# Mutating a nanobody against a cyanobacterial GIY-YIG nuclease family protein

The target is a GIY-YIG nuclease family protein from Cyanophyceae, possibly a single domain of it. The binding site spans a helical surface and neighbouring strands. All structures and binding effects described here are computed estimates, and none has been measured.

Target sequence: MKSGIFAVVNIGRLRLYVGEPCRIKERWSPILAQLEGGQCRHAALQMEWNKYEGNRKVTFHTASDLKKETTLIRYKQLLKDLQTT

Starting nanobody: QVQLVETGGGLVQAGGSLRLSCVASGGTSSISFTGWFRQAPGKERDFVAGIDSRYGTTYYQDSVKGRFTISRDNAKNTVYLQMNSLKPEDTAVYYCKATLLRRSGPYTLTSVWGRGTLVTVSS

A model of the two together, with the target as the first chain:
Amino acid sequence: MKSGIFAVVNIGRLRLYVGEPCRIKERWSPILAQLEGGQCRHAALQMEWNKYEGNRKVTFHTASDLKKETTLIRYKQLLKDLQTT
Amino acid sequence: QVQLVETGGGLVQAGGSLRLSCVASGGTSSISFTGWFRQAPGKERDFVAGIDSRYGTTYYQDSVKGRFTISRDNAKNTVYLQMNSLKPEDTAVYYCKATLLRRSGPYTLTSVWGRGTLVTVSS
Repeated sequence: MKSGIFAVVNIGRLRLYVGEPCRIKERWSPILAQLEGGQCRHAALQMEWNKYEGNRKVTFHTASDLKKETTLIRYKQLLKDLQTT
Repeated sequence: QVQLVETGGGLVQAGGSLRLSCVASGGTSSISFTGWFRQAPGKERDFVAGIDSRYGTTYYQDSVKGRFTISRDNAKNTVYLQMNSLKPEDTAVYYCKATLLRRSGPYTLTSVWGRGTLVTVSS
């Protein structure tokens, strides 16, 4: 059963879609490793990560709110998650 | 609060080995990722290796692959960095970093750093 809310990691002014709350540790760890290693394929996200060490928060949102944010990093993954039944 | 203490640094000749330990204490269940970083004099702090807390998946900077191995002992709340085939360019202060996912009101992603341990590799 889906929770109806979805996690976003906020890195500076950029917002990265992760998934439902139960997916946070699974999906975030590989992205974090890439960011820590300077190897994130999203160059803008890597730049924001490098600027700020302590300004990072996880926030939770409904699907309807997140679908409006077309600049959300990993937006395609959000759409894919919403299609799964 | 989570605290990290590194041990195992020292002076070693090129080709030698050292094992670093990072012991975590406090609310360690909030740790999602533990990494080793290093900072050589006059340089920025660079990622070396990391391990996630859920699956134990390991990550390495290309320059240390095959020489360094990260591992963990959950019973001891300890993450290790086995450093083999050391080179003078590995000389740095090595820092342990834990990334926490905490809930105290909102969820936050925070980092905790150890104080560092010096590794000197002489030629």

Numbering is sequential along each chain, and residues belong to the binder unless assigned to the target. Each mutant is built on, and compared with, the best design so far, the incumbent.

## L109I

L109, in CDR3, lies against target W28, R56 and V58 and makes a backbone-to-backbone hydrogen bond with that arginine. Carrying L109I, the binder is predicted to bind better, and it becomes the incumbent. Isoleucine keeps these contacts and adds target V9; its β-branched shape may suit pairing with a strand.

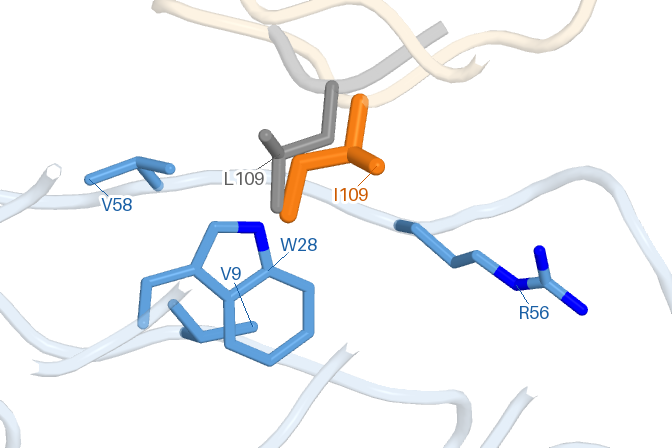
L109I beside target V9, W28, R56 and V58, with the old side chain gray, the new one orange and target residues blue. Only one of the repeated predictions is pictured each time, with dashes for its possible hydrogen bonds; the text goes by what most predictions agree on, which may be fewer bonds.

## P106K

P106, in CDR3, only grazes target V58. The P106K mutant is expected to bind about as tightly as the incumbent, which stays. Lysine finds no lasting partner, suggesting a peripheral position.

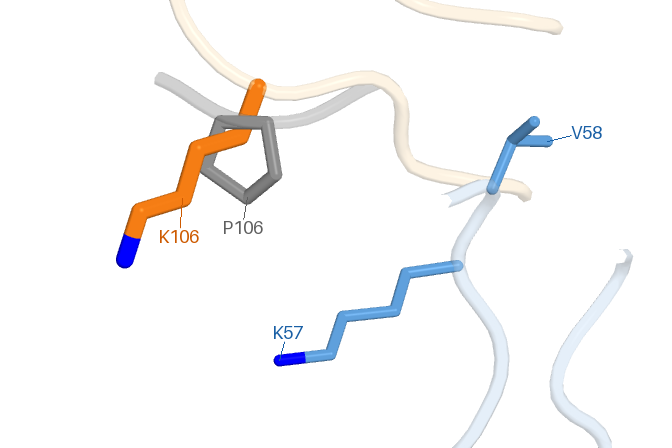
P106K near target K57 and V58.

## F33E/Y107M/I109L

F33, in CDR1, rests on target L32, A33 and E36. Y107, in CDR3, covers target V58 and F60 and pairs with the valine's backbone, while I109 sits nearby. The modelled mutant is a far weaker binder and is discarded. No reliable pose emerges. Losing two aromatic rings and placing an acid near target E36 could both contribute.

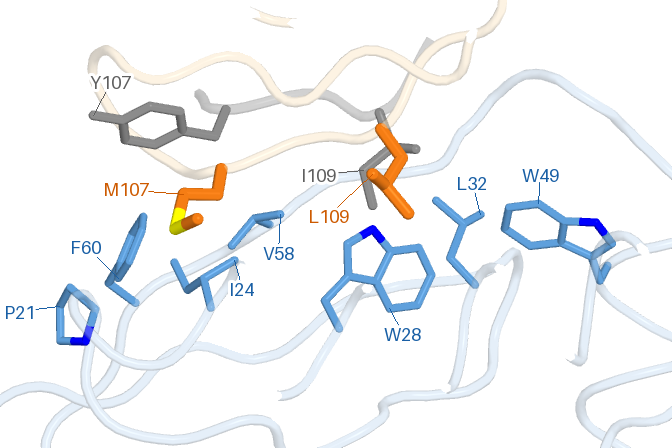
I109L and Y107M laid onto the earlier pose, with target W28, L32, V58 and F60.

## P106F

Here the proline at the edge of target V58 becomes aromatic. P106F is likely neutral and is not kept. The ring merely brushes target K57 and V58, apparently burying too little surface to matter.

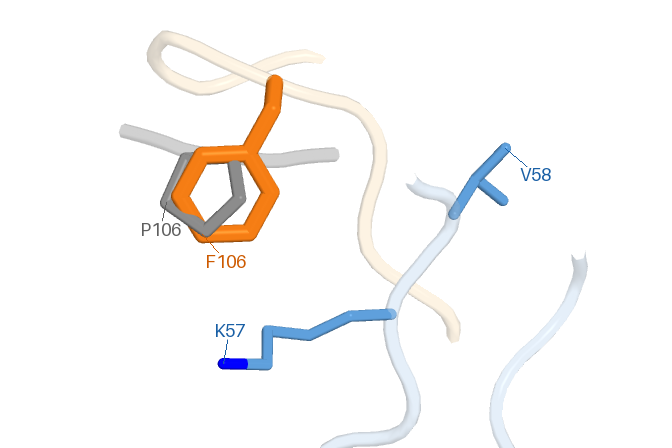
P106F near target K57 and V58.

## D52E/T99I/I109V

D52, in CDR2, skims target S29. T99, in CDR3, touches target L32 and hydrogen-bonds to target E36, and I109 lies against the target's strands. Were the binder to take on these mutations, a large loss of binding would be expected, so the incumbent stands. The pose is too uncertain for contacts to explain the loss.

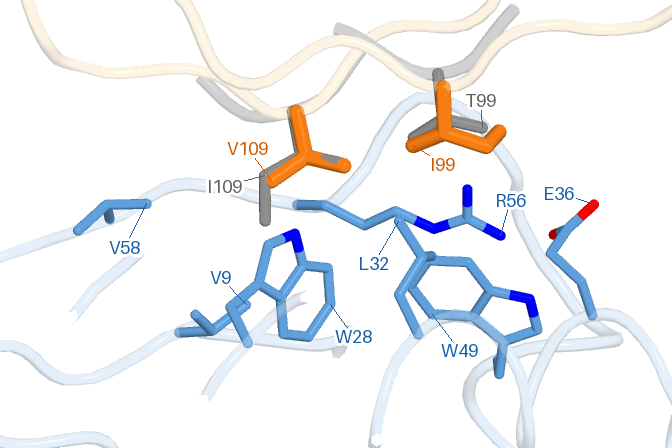
I109V and T99I with target W28, L32, E36 and V58.

## T99V

T99 offers its hydroxyl to target E36 while touching target L32. With valine swapped in, the binder is predicted to be stronger and becomes the incumbent. V99 loses the hydrogen bond but packs against both residues. A methyl group in place of the hydroxyl probably suits this partly nonpolar spot.

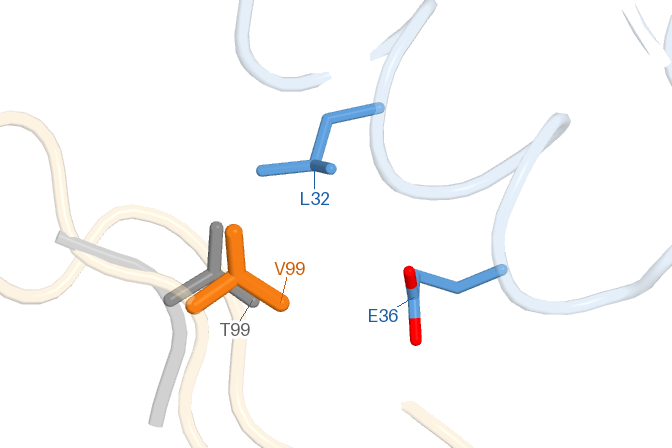
T99V with target L32 and E36.

## S32L/R54F/T108E

S32, in CDR1, makes a backbone hydrogen bond with target S29. R54, in CDR2, grazes target K25, E26 and S29, and T108, in CDR3, grazes target R56 and K57. Carrying all three mutations, the binder is greatly improved in predicted binding and becomes the incumbent.

L32 now lies against target K25 and L32, F54 covers target K25 and E26, and Y55 gains a hydrogen bond to target E26. E108 remains marginal, although its charge complements its basic neighbours. Nonpolar packing along the helix is a plausible cause, but no single mutation can take the credit.

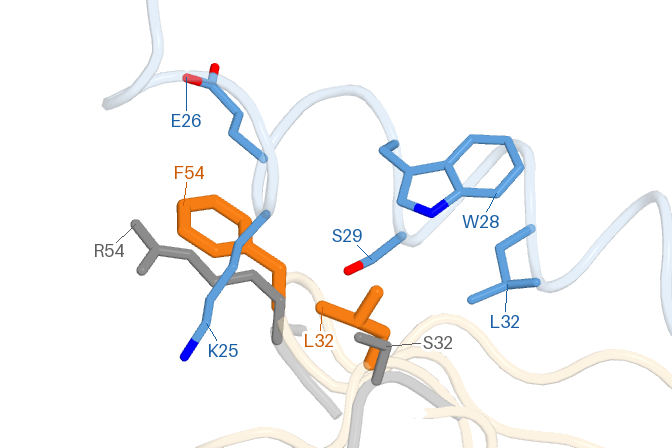
S32L and R54F with target K25, E26, S29 and L32.

## Y55I

Y55, in CDR2, hydrogen-bonds to target E26 and packs against it and target P30. The Y55I mutant is computed to bind less tightly and is set aside. Isoleucine makes no steady contact, presumably because it lacks both the reach and the hydroxyl of tyrosine.

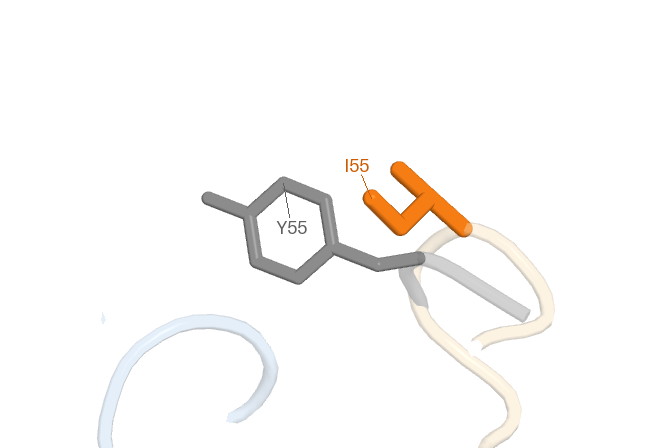
Y55I with the old binder laid onto the new pose and no target residue close enough to draw.

## F54L

F54 lies over target K25 and E26. Modelled with leucine there, the nanobody appears to be a much weaker binder, so phenylalanine stays. L54 touches the same residues, although D52 loses contact with target P30. The contacts hardly explain so large a loss; a flat ring may cover these long side chains better.

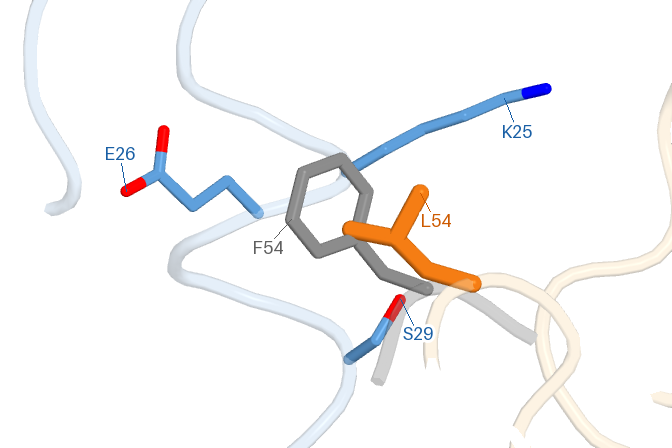
F54L with target K25, E26 and S29.

## Y55G/V99T/I109V

Y55 engages target E26 and P30, V99 target L32 and E36, and I109 target W28, R56 and V58. This combination is likely a major setback and is dropped. G55 has no stable contact, T99 regains its hydrogen bond, and V109 no longer reaches target V58. The first two mutations remove residues favored in single comparisons, so the cost is probably shared.

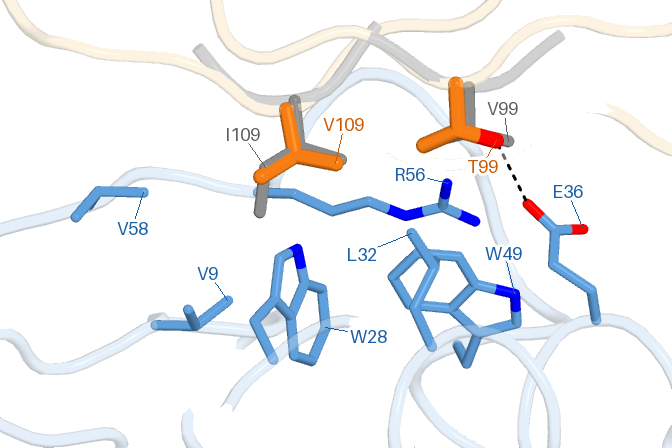
I109V and V99T with target W28, L32, E36 and V58.

## F33Y/F54I/S111D

F33 rests on target L32, A33 and E36, F54 covers target K25 and E26, and S111, in CDR3, has no regular partner. Adopting these mutations would bring a large predicted loss, and the incumbent remains. Y33 and I54 preserve the old contacts, I54 adds target S29, and D111 approaches the like-charged target E53. Given F54L, the missing ring is a reasonable suspect.

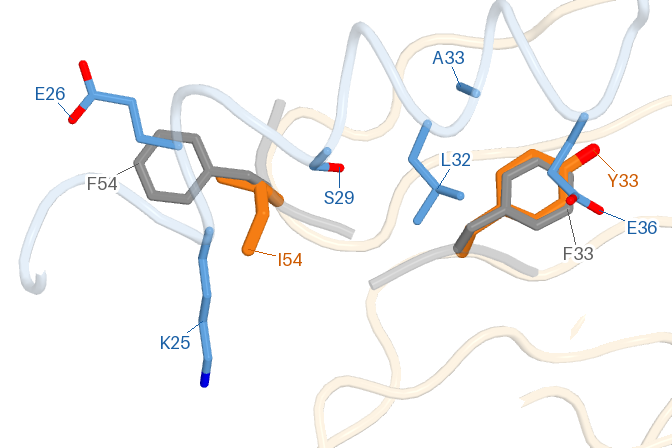
F33Y and F54I with target K25, E26, L32, A33 and E36.

## Y59D/K97I/Y107F

Y59, in CDR2, lies on target A33 and Q34. K97, in CDR3, forms a salt bridge with target E36, and Y107 contacts target V58 and F60. With these positions swapped, the binder ends up much weaker in the prediction and is rejected. It also docks differently, with D59 at target I5 and T62, I97 at target P21, and F107 around target W28 and W49. The lost salt bridge may contribute to the shift.

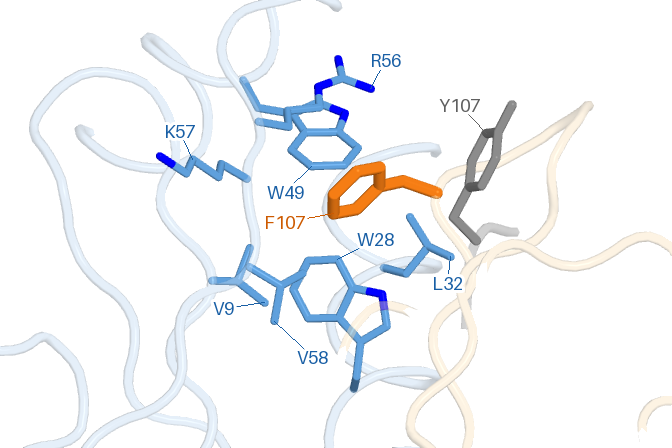
Y107F with target W28, W49, R56 and V58, the old binder laid onto the new pose.

## K97Q

K97 both lies against target E36 and pairs with its charge. Carrying K97Q, the binder is severely impaired in predicted binding, so lysine is retained. Glutamine still hydrogen-bonds to that glutamate, which suggests that a neutral partner cannot replace the positive charge.

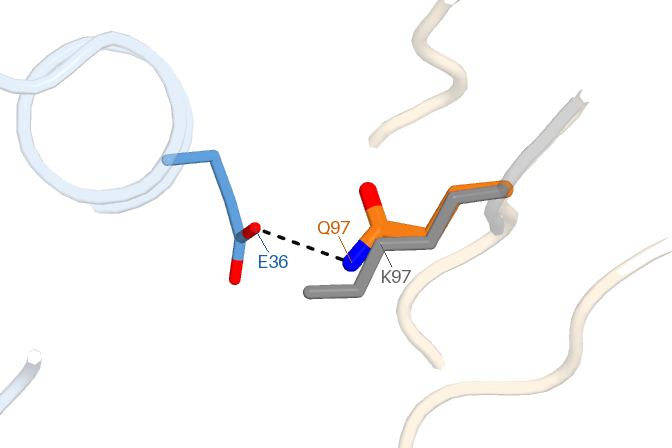
K97Q with target E36.

## L32S/F54I/V99I

L32 touches target K25 and L32, F54 target K25 and E26, and V99 target L32 and E36. The mutant is expected to bind far less tightly and is discarded. S32 returns to its backbone bond with target S29, and both isoleucines keep their predecessors' partners, but Y55 loses its hydrogen bond. Poorer coverage of the helix may be responsible.

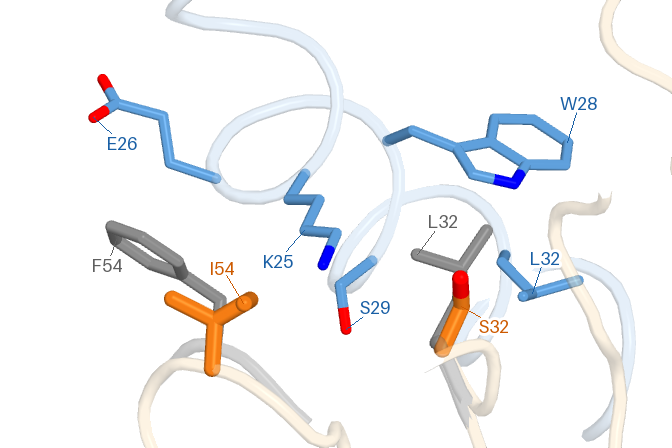
L32S and F54I with target K25, E26, S29 and L32.

## F54Q/L101H/E108R

F54 covers target K25 and E26. In CDR3, L101 rests on target V58 and E108 skirts target R56 and K57. The modelled mutant seems a far weaker binder and is not kept. Q54 retains only target K25, H101 scarcely reaches the valine, and R108 sits near the like-charged target K57. Reduced packing and repulsion could each contribute.

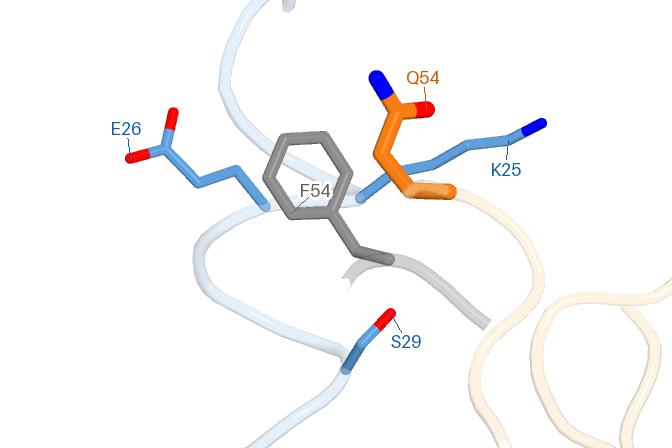
F54Q with target K25, E26 and S29.

## S111D

S111 makes no consistent contact with the target. S111D probably leaves binding unchanged, and the incumbent stays. The aspartate comes near target E36 without evident penalty, so it is unlikely by itself to explain the loss with F33Y/F54I/S111D.

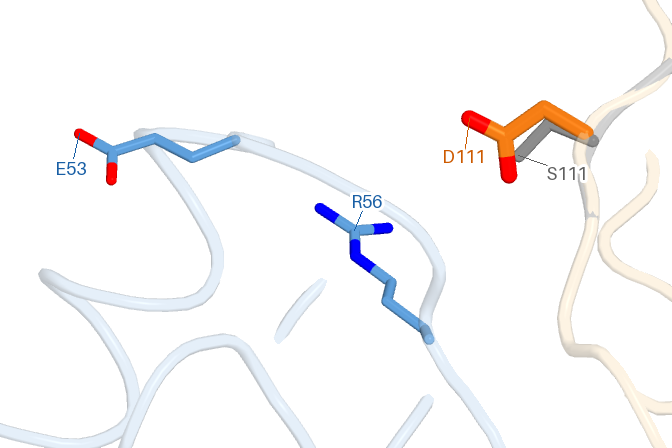
S111D with target E53 and R56.

## K97I/L101N/S111K

K97 pairs with target E36, L101 touches target V58, and S111 is unengaged. Were the binder to take on this set, predicted binding would fall sharply, so it is rejected. No dependable pose is found. In light of K97Q, removing the charge at 97 may be enough to account for this.

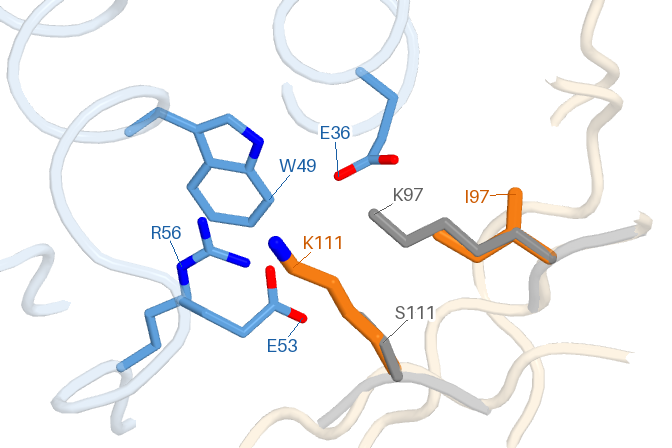
S111K and K97I laid onto the earlier pose, with target E36, W49, E53 and R56.

## L32S/F33Y/F54A

L32, F33 and F54 together cover target K25, E26, L32, A33 and E36. Swapping in these mutations gives a weaker predicted binder, and the incumbent holds. Y33 keeps its predecessor's contacts, S32 reverts to its backbone bond, A54 touches only target K25, and Y55 loses its hydrogen bond. Reduced packing probably contributes, though the contacts do not explain why the loss is milder than with F54L alone.

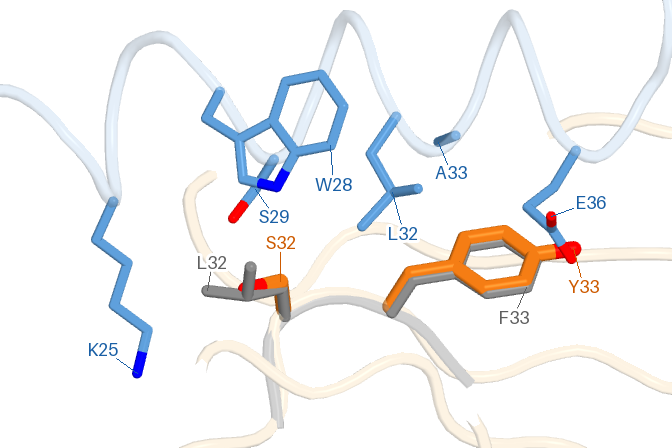
F33Y and L32S with target K25, S29, L32, A33 and E36.

## What the predictions favor

The best design carries S32L/R54F/T99V/T108E/L109I. It has a confidently modelled interface and is predicted to bind far better than the starting nanobody.

Final sequence: QVQLVETGGGLVQAGGSLRLSCVASGGTSSILFTGWFRQAPGKERDFVAGIDSFYGTTYYQDSVKGRFTISRDNAKNTVYLQMNSLKPEDTAVYYCKAVLLRRSGPYEITSVWGRGTLVTVSS

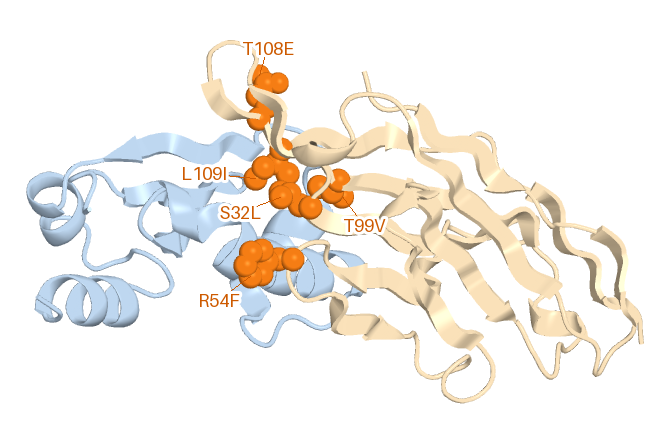
The final complex, with the target pale blue, the binder pale orange and side chains that differ from the start as orange spheres.

On the target's helical surface, the predictions favor phenylalanine at 54 over target K25 and E26, tyrosine at 55 reaching target E26 and P30, and a positively charged lysine at 97 paired with target E36. Valine at 99 is preferred to threonine beside target L32. Along the strand bearing target R56 and V58, isoleucine at 109 is preferred to leucine.

L32, F33, Y59, L101 and Y107 supply further nonpolar packing, with Y107 and I109 also pairing with the target's backbone. The first five were changed only in combination, as was position 108, so their individual requirements are less certain. Positions 106 and 111 tolerate the single mutations tried. The changes to avoid are neutralizing K97 and replacing the rings at 54 or 55, even with other hydrophobic side chains.